# Minibinder variants against a bacterial DUF411 domain-containing protein

Target, DUF411 domain-containing protein: MNKYQAGLWLAMGVGLALSACARSPDSATAGTSVVSAEMSPVALPPVLVHKDPACGCCHLWVEHLRKAGFQVEARDEDDLNPIKQRLGVPHGKGSCHTAEIDGYVIEGHVPVQDIHRLLVERPRARGLVLAGMPAGSPGMELPDDSVSPFTVELVLMDGSTQAFSQHGGEAAP

Starting binder: RRLRATPEGLRERSVELDGERVELDRDGFVLEPHVFPVETDDGVREYELRMAFFFRRDDELVVIFQFRRGDDRPLYQARFTLR

Backbone model:
């Protein structure tokens, strides 16, 4: 017998203990994530939504905002283009509604979580855009709860954009 | 001790309230009502946890909590240091 295989392997032993012990997640340090919290009150700024009168999906997005505690005023606009230009919405990144919150633009069906993150981080930027009406985005929900992949983009002061958050794409066949 | 958020909770869509797991839907809203008493200057008031939104910032987990107390819907921000 090759001397360094069988005998040494038995000394490592207790393969039974290995299979039983190795399953335990008790070695994970996730439970050692020390959580300390200071809770501070949040006052949400009001939201002004400029919308196309013919847009049926805008009110569904507004309901997401109101459910999350935002005070929302919606105004019908005959032409959104001057408003998008004033607020810095990049060409080709538009949707059927344009919102203003605390000096930021929110274009399209942006998830409320991203709006909260924006208001916490307060980046030097024009705001957030989500072009079009991606299937499964807030106010565009599908019956099977699937979400087409979409990226919320941060609009920089020079009009360029960068990724802010990623959503969707995990619907299992 | 009352409210706790962890990276595991972010992935599993949950927070912990007084040691009890509170599950959230895809949009961050609480699936089952969780009502608890809070002592205030005006006596004991019932609060219901309604919503928690999470995001990570550097070494912190930032969470926005929404409660209901009667007709009010107060919001709070909490920061949880990660290690």
């Amino acid at each position: 017998m090759n001397k360094y295989q069988a005998g040494l392997w038995l000394a490592m032993g207790v393969g039974l203990a290995l299979s039983a012990c190795a399953r335990s997640p008790d070695s994970a340090t996730a439970g050692t994530s020390v959580v300390s919290a200071e809770m501070s009150p949040v006052a949400l700024p009001p939201v002004l939504v400029h919308k196309d009168p013919a847009c049926g999906c805008c009110h569904l997005w507004v309901e997401h905002l109101r459910k999350a505690g935002f005070q929302v005023e919606a105004r019908d606009e005959d032409d959104l283009n001057p408003i998008k230009q004033r607020l810095g919405v990049p060409h080709g990144k538009g949707s059927c509604h344009t919102a203003e919150i605390d000096g930021y633009v929110i274009e399209g069906h942006v998830p409320v979580q991203d709006i909260h993150r924006l208001l916490v981080e307060r980046p030097r930027a024009r705001g957030l855009v989500l072009a079009g009406m991606p299937a499964g985005s807030p106010g565009m929900e599908l019956p099977d709860d699937s979400v087409s992949p979409f990226t919320v983009e941060l609009v920089l002061m020079d009009g360029s954009t960068q990724a802010f958050s990623q959503h969707g794409g995990e619907a299992a066949p | 001790r009352r409210l706790r958020a962890t990276p595991e909770g972010l992935r599993e869509r949950s927070v912990e309230l007084d040691g009890e797991r509170v599950e959230l839907d895809r949009d961050g809203f609480v699936l089952e009502p969780h009502v608890f008493p809070v002592e205030t200057d005006d006596g004991v008031r019932e609060y219901e946890l309604r919503m928690a939104f999470f995001f990570r910032r550097d070494d912190e987990l930032v969470v926005i909590f929404q409660f209901r107390r009667g007709d009010d819907r107060p919001l709070y921000q909490a920061r949880f240091t990660l290690r």

All structures and outcomes here were predicted by computer, not measured in a lab.

1. R2→T/G9→D/M51→Q made the binder's predicted binding far worse than that of the starting design, the first parent. Binder M51 had rested against target A68, while R2 and G9 had no stable contacts. The variant could not be placed reliably on the target, and no single change could be blamed.

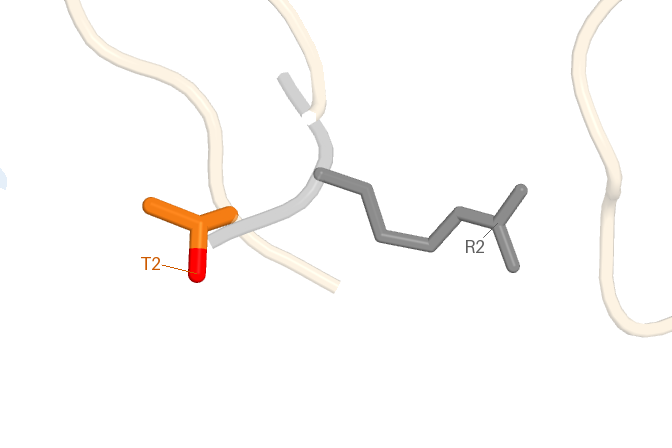
R2→T on the parent's pose, with the old side chain gray and the new one orange; target residues, blue in close-ups, are too distant to appear here. These views use one predicted model apiece and draw its polar contacts as dashes; the description keeps to bonds found in a majority of the models.

2. The predicted verdict on R50→K/F53→M/F54→I/F65→Y was a large loss. In the parent, binder F53 lay against target V112, Q113 and H116, F54 made a backbone hydrogen bond to target Q113, and F65 met target M39. No clear binding mode remained, possibly because packing on both a target helix and a target loop was disturbed.

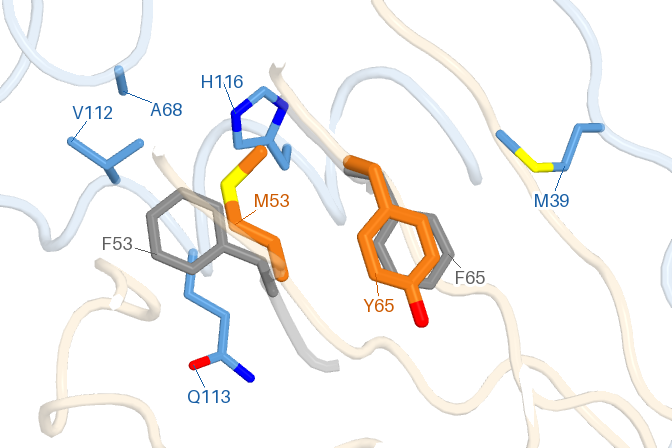
F53→M and F65→Y on the parent's pose, with target M39, A68, V112, Q113 and H116.

3. For the R2→T/M51→Q/Q66→D variant, computed affinity declined sharply. Binder Q66 had hydrogen-bonded to the backbone of target K67 and A68, and binder M51 had also touched A68. Altering both may have loosened that patch, but there was no dependable pose to show it.

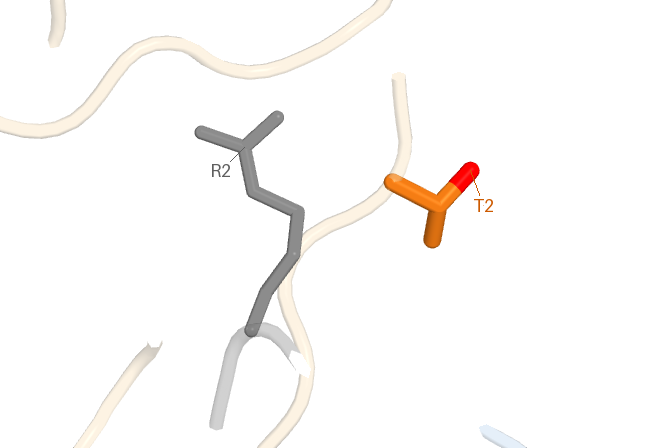
R2→T on the parent's pose, with no target residue near enough to draw.

4. Q66→P was a large predicted setback and left no credible pose. It removed the side chain that bonded to the backbone of target K67 and A68. Proline also lacks a backbone NH and fits poorly in sheets, so it may have distorted binder strand 5.

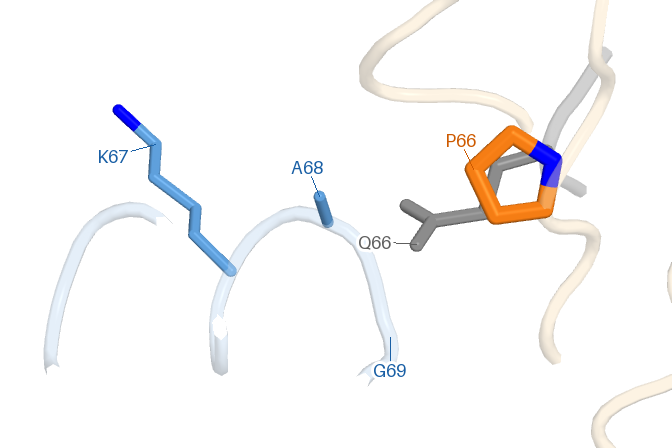
Q66→P on the parent's pose, with target K67, A68 and G69.

5. With V38→I, modelled binding went down. Neither side chain at this strand 3 position held a contact with the target. The binder moved, bringing its R2 and R4 against target W9 and its R57 against target E121, but these added contacts did not explain the loss.

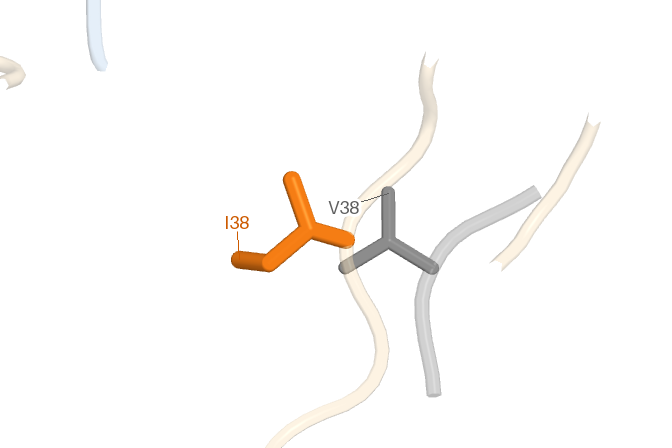
V38→I with the parent laid onto the variant's pose and no target residue in range.

6. F53→V made the binder bind far worse in the prediction, with no reliable placement. The phenylalanine on binder strand 4 had spanned target V112, Q113 and H116. Valine is also hydrophobic and suits a strand, but was probably too short to cover that helical surface.

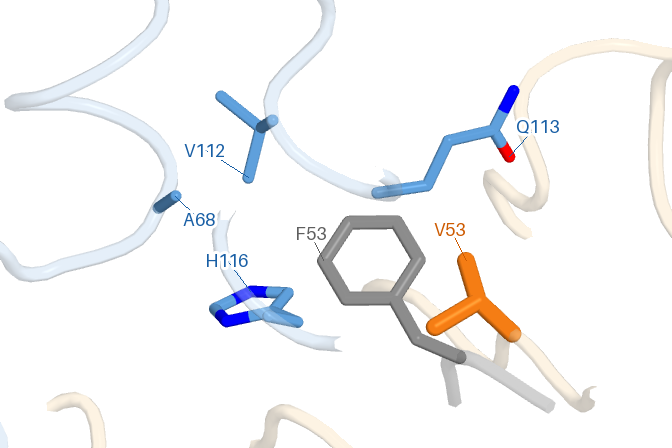
F53→V with target A68, V112, Q113 and H116.

7. The computed verdict on Q66→Y/L75→F/Y76→F/A78→L was a loss. Binder Y66 hydrogen-bonded to target H116 instead of K67 and A68. Binder F75 kept its backbone pairing with target V42 but moved from L44 to A68 and G69. Binder F76 stayed on target M39 to P41, and binder L78 reached M39. The shifted pose added contacts elsewhere but separated binder L3 from target M39 and binder I64 from target H116, which may have outweighed the gains.

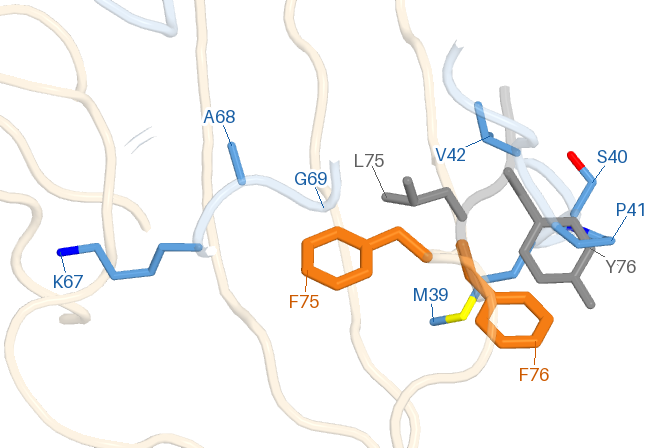
L75→F and Y76→F with target M39 to V42 and K67 to G69.

8. For the P7→Q/F67→L/F80→R variant, predicted affinity fell steeply and the pose became uncertain. Binder P7 had no lasting contact, but F67 had covered target M39, and F80 target V35 and A37. Losing aromatic rings from this nonpolar stretch was a plausible cause, though neither change was isolated.

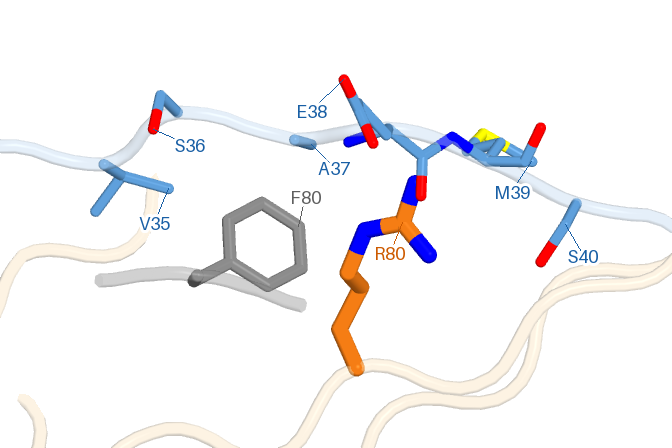
F80→R on the parent's pose, with target V35 to S40.

9. R2→T alone was a neutral change in the prediction and was not kept. Binder T2 grazed target A11, whereas R2 had no regular partner. A shift in pose gave binder R26 a salt bridge with target D145 and put binder R57 against target E121, without clear benefit. R2→T by itself therefore did not account for variants 1 and 3.

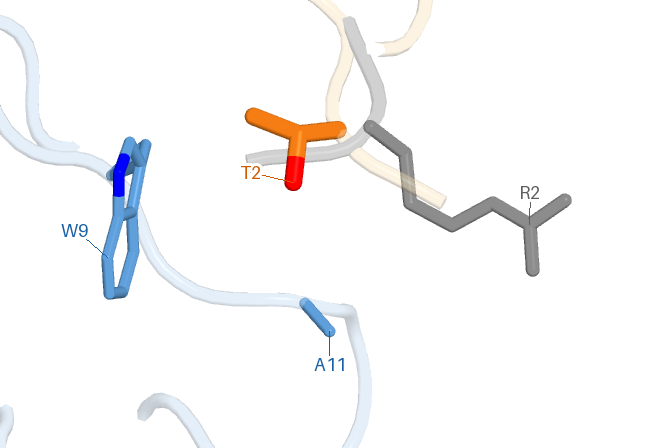
R2→T with target W9 and A11, the parent laid onto the variant's pose.

10. With E8→L/L75→I/Y76→L, expected binding dropped a long way. Binder L75 had paired its backbone with target V42 and touched L44, while binder Y76 lay along target M39, S40 and P41. Binder E8 had no steady partner. No trustworthy pose emerged, perhaps because the reshaped strand 6 fitted the target loop less well.

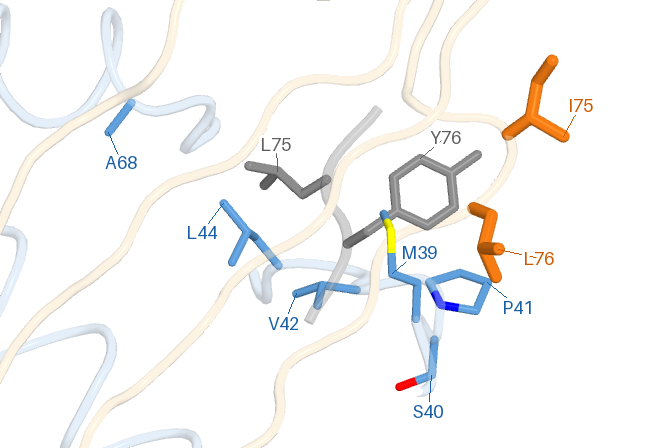
L75→I and Y76→L on the parent's pose, with target M39 to V42, L44 and A68.

11. S14→T/F29→H/Q77→E/T81→E made modelled binding far worse. As the pose moved, binder position 29 lost its packing against target K67, and position 81 its faint contact with target V34 to S36. Binder E77 kept the backbone bond to target S40 and added packing on V42, while binder T14 stayed off the interface. The lost packing or the added negative charge could have been responsible.

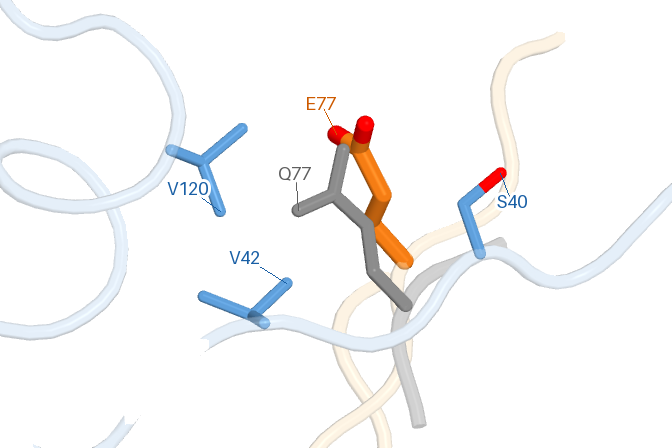
Q77→E with target S40, V42 and V120.

12. The predicted verdict on R2→T/G9→D/M51→Q/F54→W was a gain, and this variant became the parent. Binder position 51 traded packing on target A68 for a hydrogen bond to H116. Binder T2 skimmed target S33 and V34, and D9 made no stable contact. Binder W54 only brushed target Q113, without the earlier backbone bond. In the new pose, binder Y47, Q77 and F80 gained packing on target M39, V42 and V34 respectively, while binder L3, I64 and Q66 lost contacts. Only F54→W separated this design from variant 1, so tryptophan made the difference in this background, although its own light contact did not reveal how.

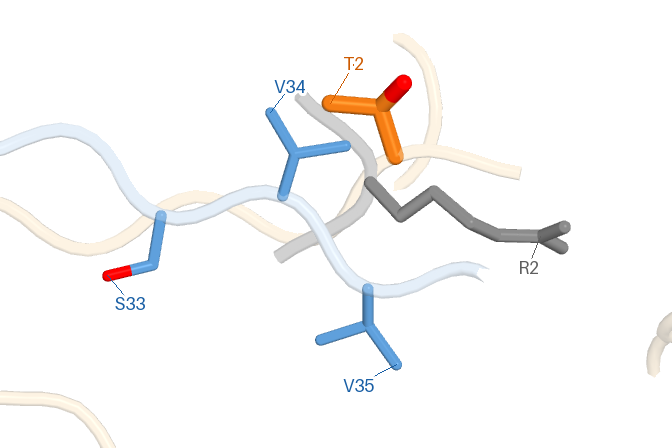
R2→T with target S33, V34 and V35, the earlier binder laid onto the variant's pose.

13. For the T2→R/T6→D/P74→Q/Y76→F variant, computed affinity declined greatly. Binder positions 2 and 6 remained marginal, F76 still lay along target M39 to P41, and position 74 lost its slight contact with target P41 and V42. The binder shifted, gaining contacts through W54, I64 and F65, but its Y47 and F67 left target M39 and its F29 left target A68. Losing the rigid proline or the tyrosine hydroxyl may have contributed.

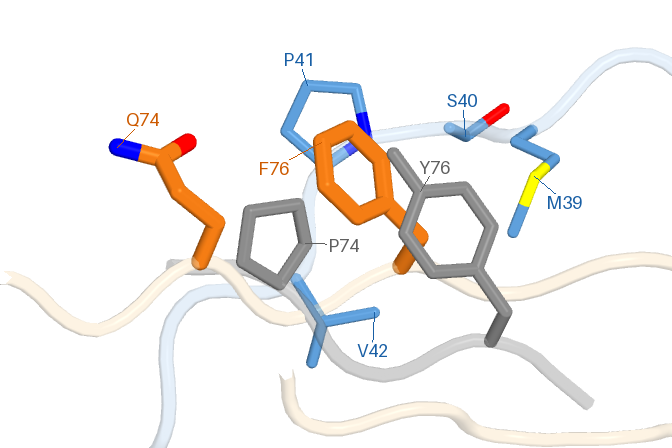
P74→Q and Y76→F with target M39, S40, P41 and V42.

14. R50→K/F53→I/Y76→R/Q77→H was a major setback in the prediction, with no convincing pose. Binder R50 had scarcely reached target K67, but F53 had covered target Q113 and H116, and binder Y76 and Q77 had held target M39 to V42. As in variants 6 and 10, removing an aromatic side chain at 53 or 76 was a likely contributor.

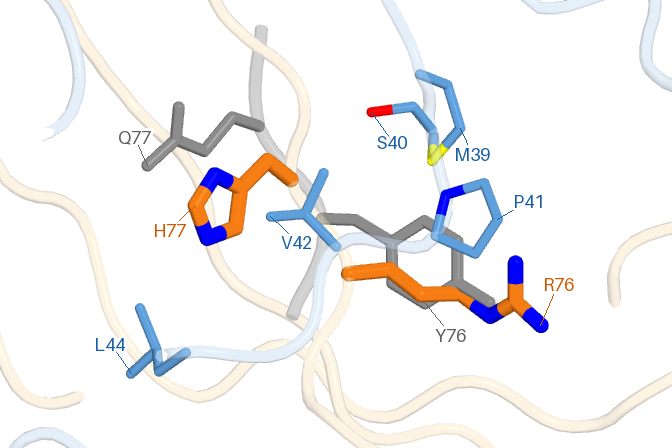
Y76→R and Q77→H with target M39 to V42 and L44.

15. With F67→Y, predicted binding went down. Either ring on binder strand 5 sat against target M39, so the contacts did not explain the difference. The added hydroxyl may have been costly to bury in nonpolar surroundings.

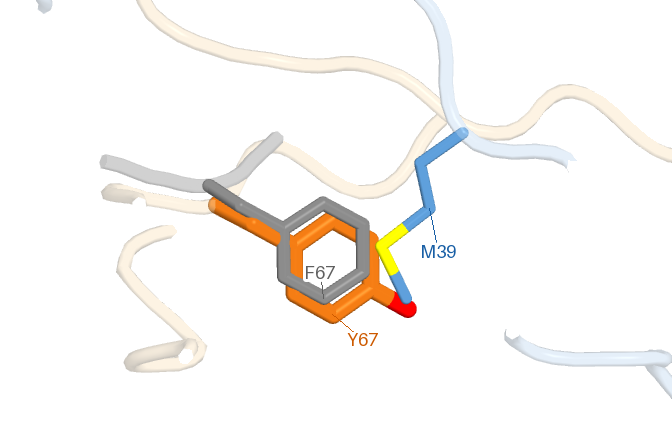
F67→Y with target M39.

16. A5→H made the binder bind better in the prediction, and it was carried forward. Binder A5 had only grazed target G31 and T32, whereas H5 lay against target S33 and paired with its backbone. With the shift in pose, binder R1 and L3 formed backbone bonds to target A37 and V35, and R1 also met target M39. This strand-like pairing apparently outweighed the lost packing of binder Y47 on target M39 and binder F80 on target V34.

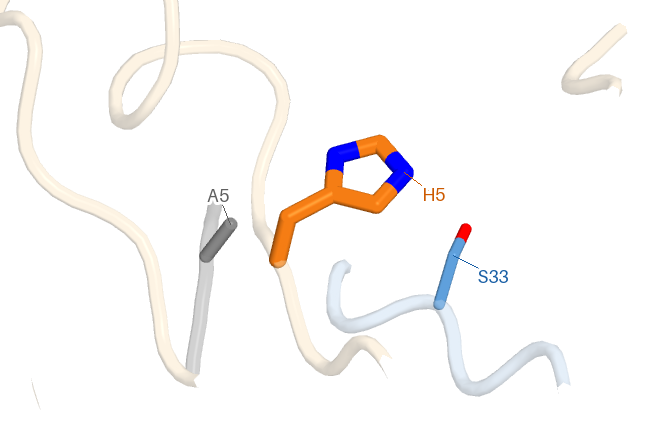
A5→H with target S33.

17. The computed verdict on H5→A/V38→I/Q66→D was a gain, giving a new parent. Yet each changed binder position loosened its own contact: 5 with target S33, 38 with target M39, and 66 with target A68. Binder L3 also let go of target V35, and binder R26 of target G136. In exchange, binder F53 reached target V112, W54 made a backbone bond to target Q113, and I64 returned to target H116. Better seating on that helix may explain the gain. V38→I had lost alone in variant 5 and Q66→D had been part of variant 3, so their effects seemed to depend on the surrounding sequence.

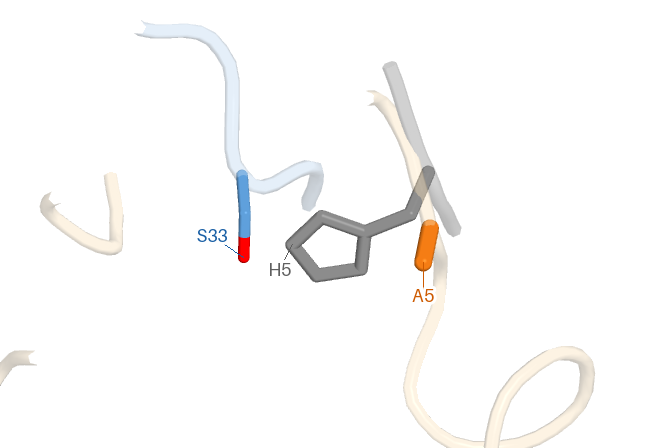
H5→A with target S33.

18. For the L82→R variant, predicted affinity fell heavily, and the parent was retained. Binder L82 had only a glancing contact with target S33, too little to explain why no reliable pose remained. A charge there may have disturbed the binder's own packing.

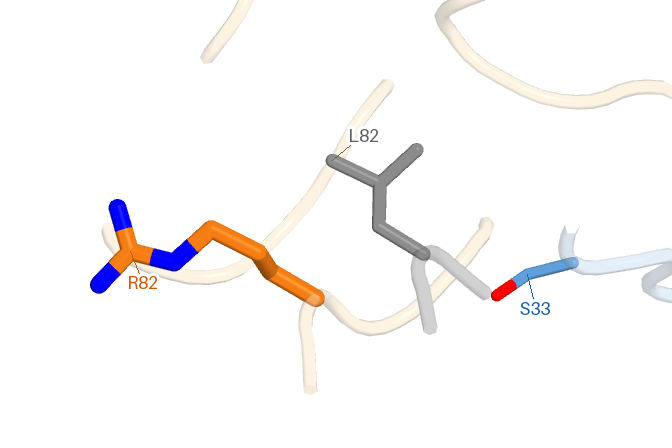
L82→R with target S33.

The best design was variant 17, predicted to bind far better than the start. It carried R2→T/G9→D/V38→I/M51→Q/F54→W/Q66→D.

Final binder: RTLRATPEDLRERSVELDGERVELDRDGFVLEPHVFPIETDDGVREYELRQAFWFRRDDELVVIFDFRRGDDRPLYQARFTLR

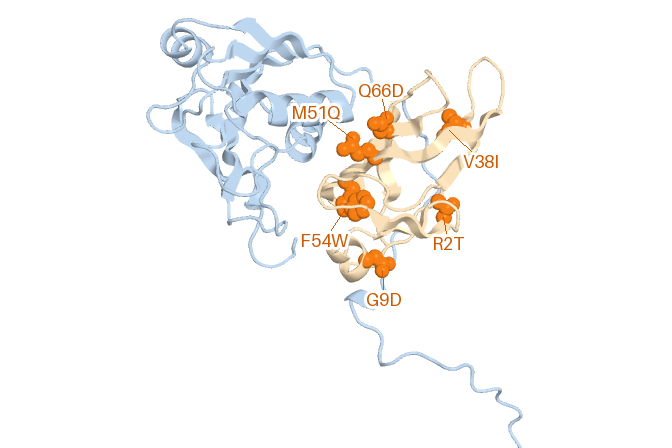
The final complex, with the target pale blue, the binder pale orange and side chains that differ from the start as orange spheres.

The predictions favored a binder that held both the target's S33 to L44 loop and its V112 to V120 helix. Along the loop, binder R1, R4, L75 and Q77 paired backbones with target A37, S33, V42 and S40 respectively. Binder F65, F67, Y76 and A78 gave target M39 a largely aromatic surround, and binder F80 covered target A37. The helix took hydrophobic side chains from binder F53, F55 and I64. Elsewhere, the positive charge of binder R26 met target D145, and binder F29 and R73 engaged target K67.

On the binder, single-change comparisons favored phenylalanine over valine at 53, phenylalanine over tyrosine at 67, and tryptophan at 54 alongside T2, D9 and Q51. Proline at 66 and arginine at 82 were strongly disfavored. Every variant that replaced binder F29, L75, Y76, Q77 or F80 also lost, though always with other changes present. Overall, the predictions favored keeping the aromatic contacts and the strand 6 pairing, and judging other changes in combination, since added contacts alone did not ensure a gain.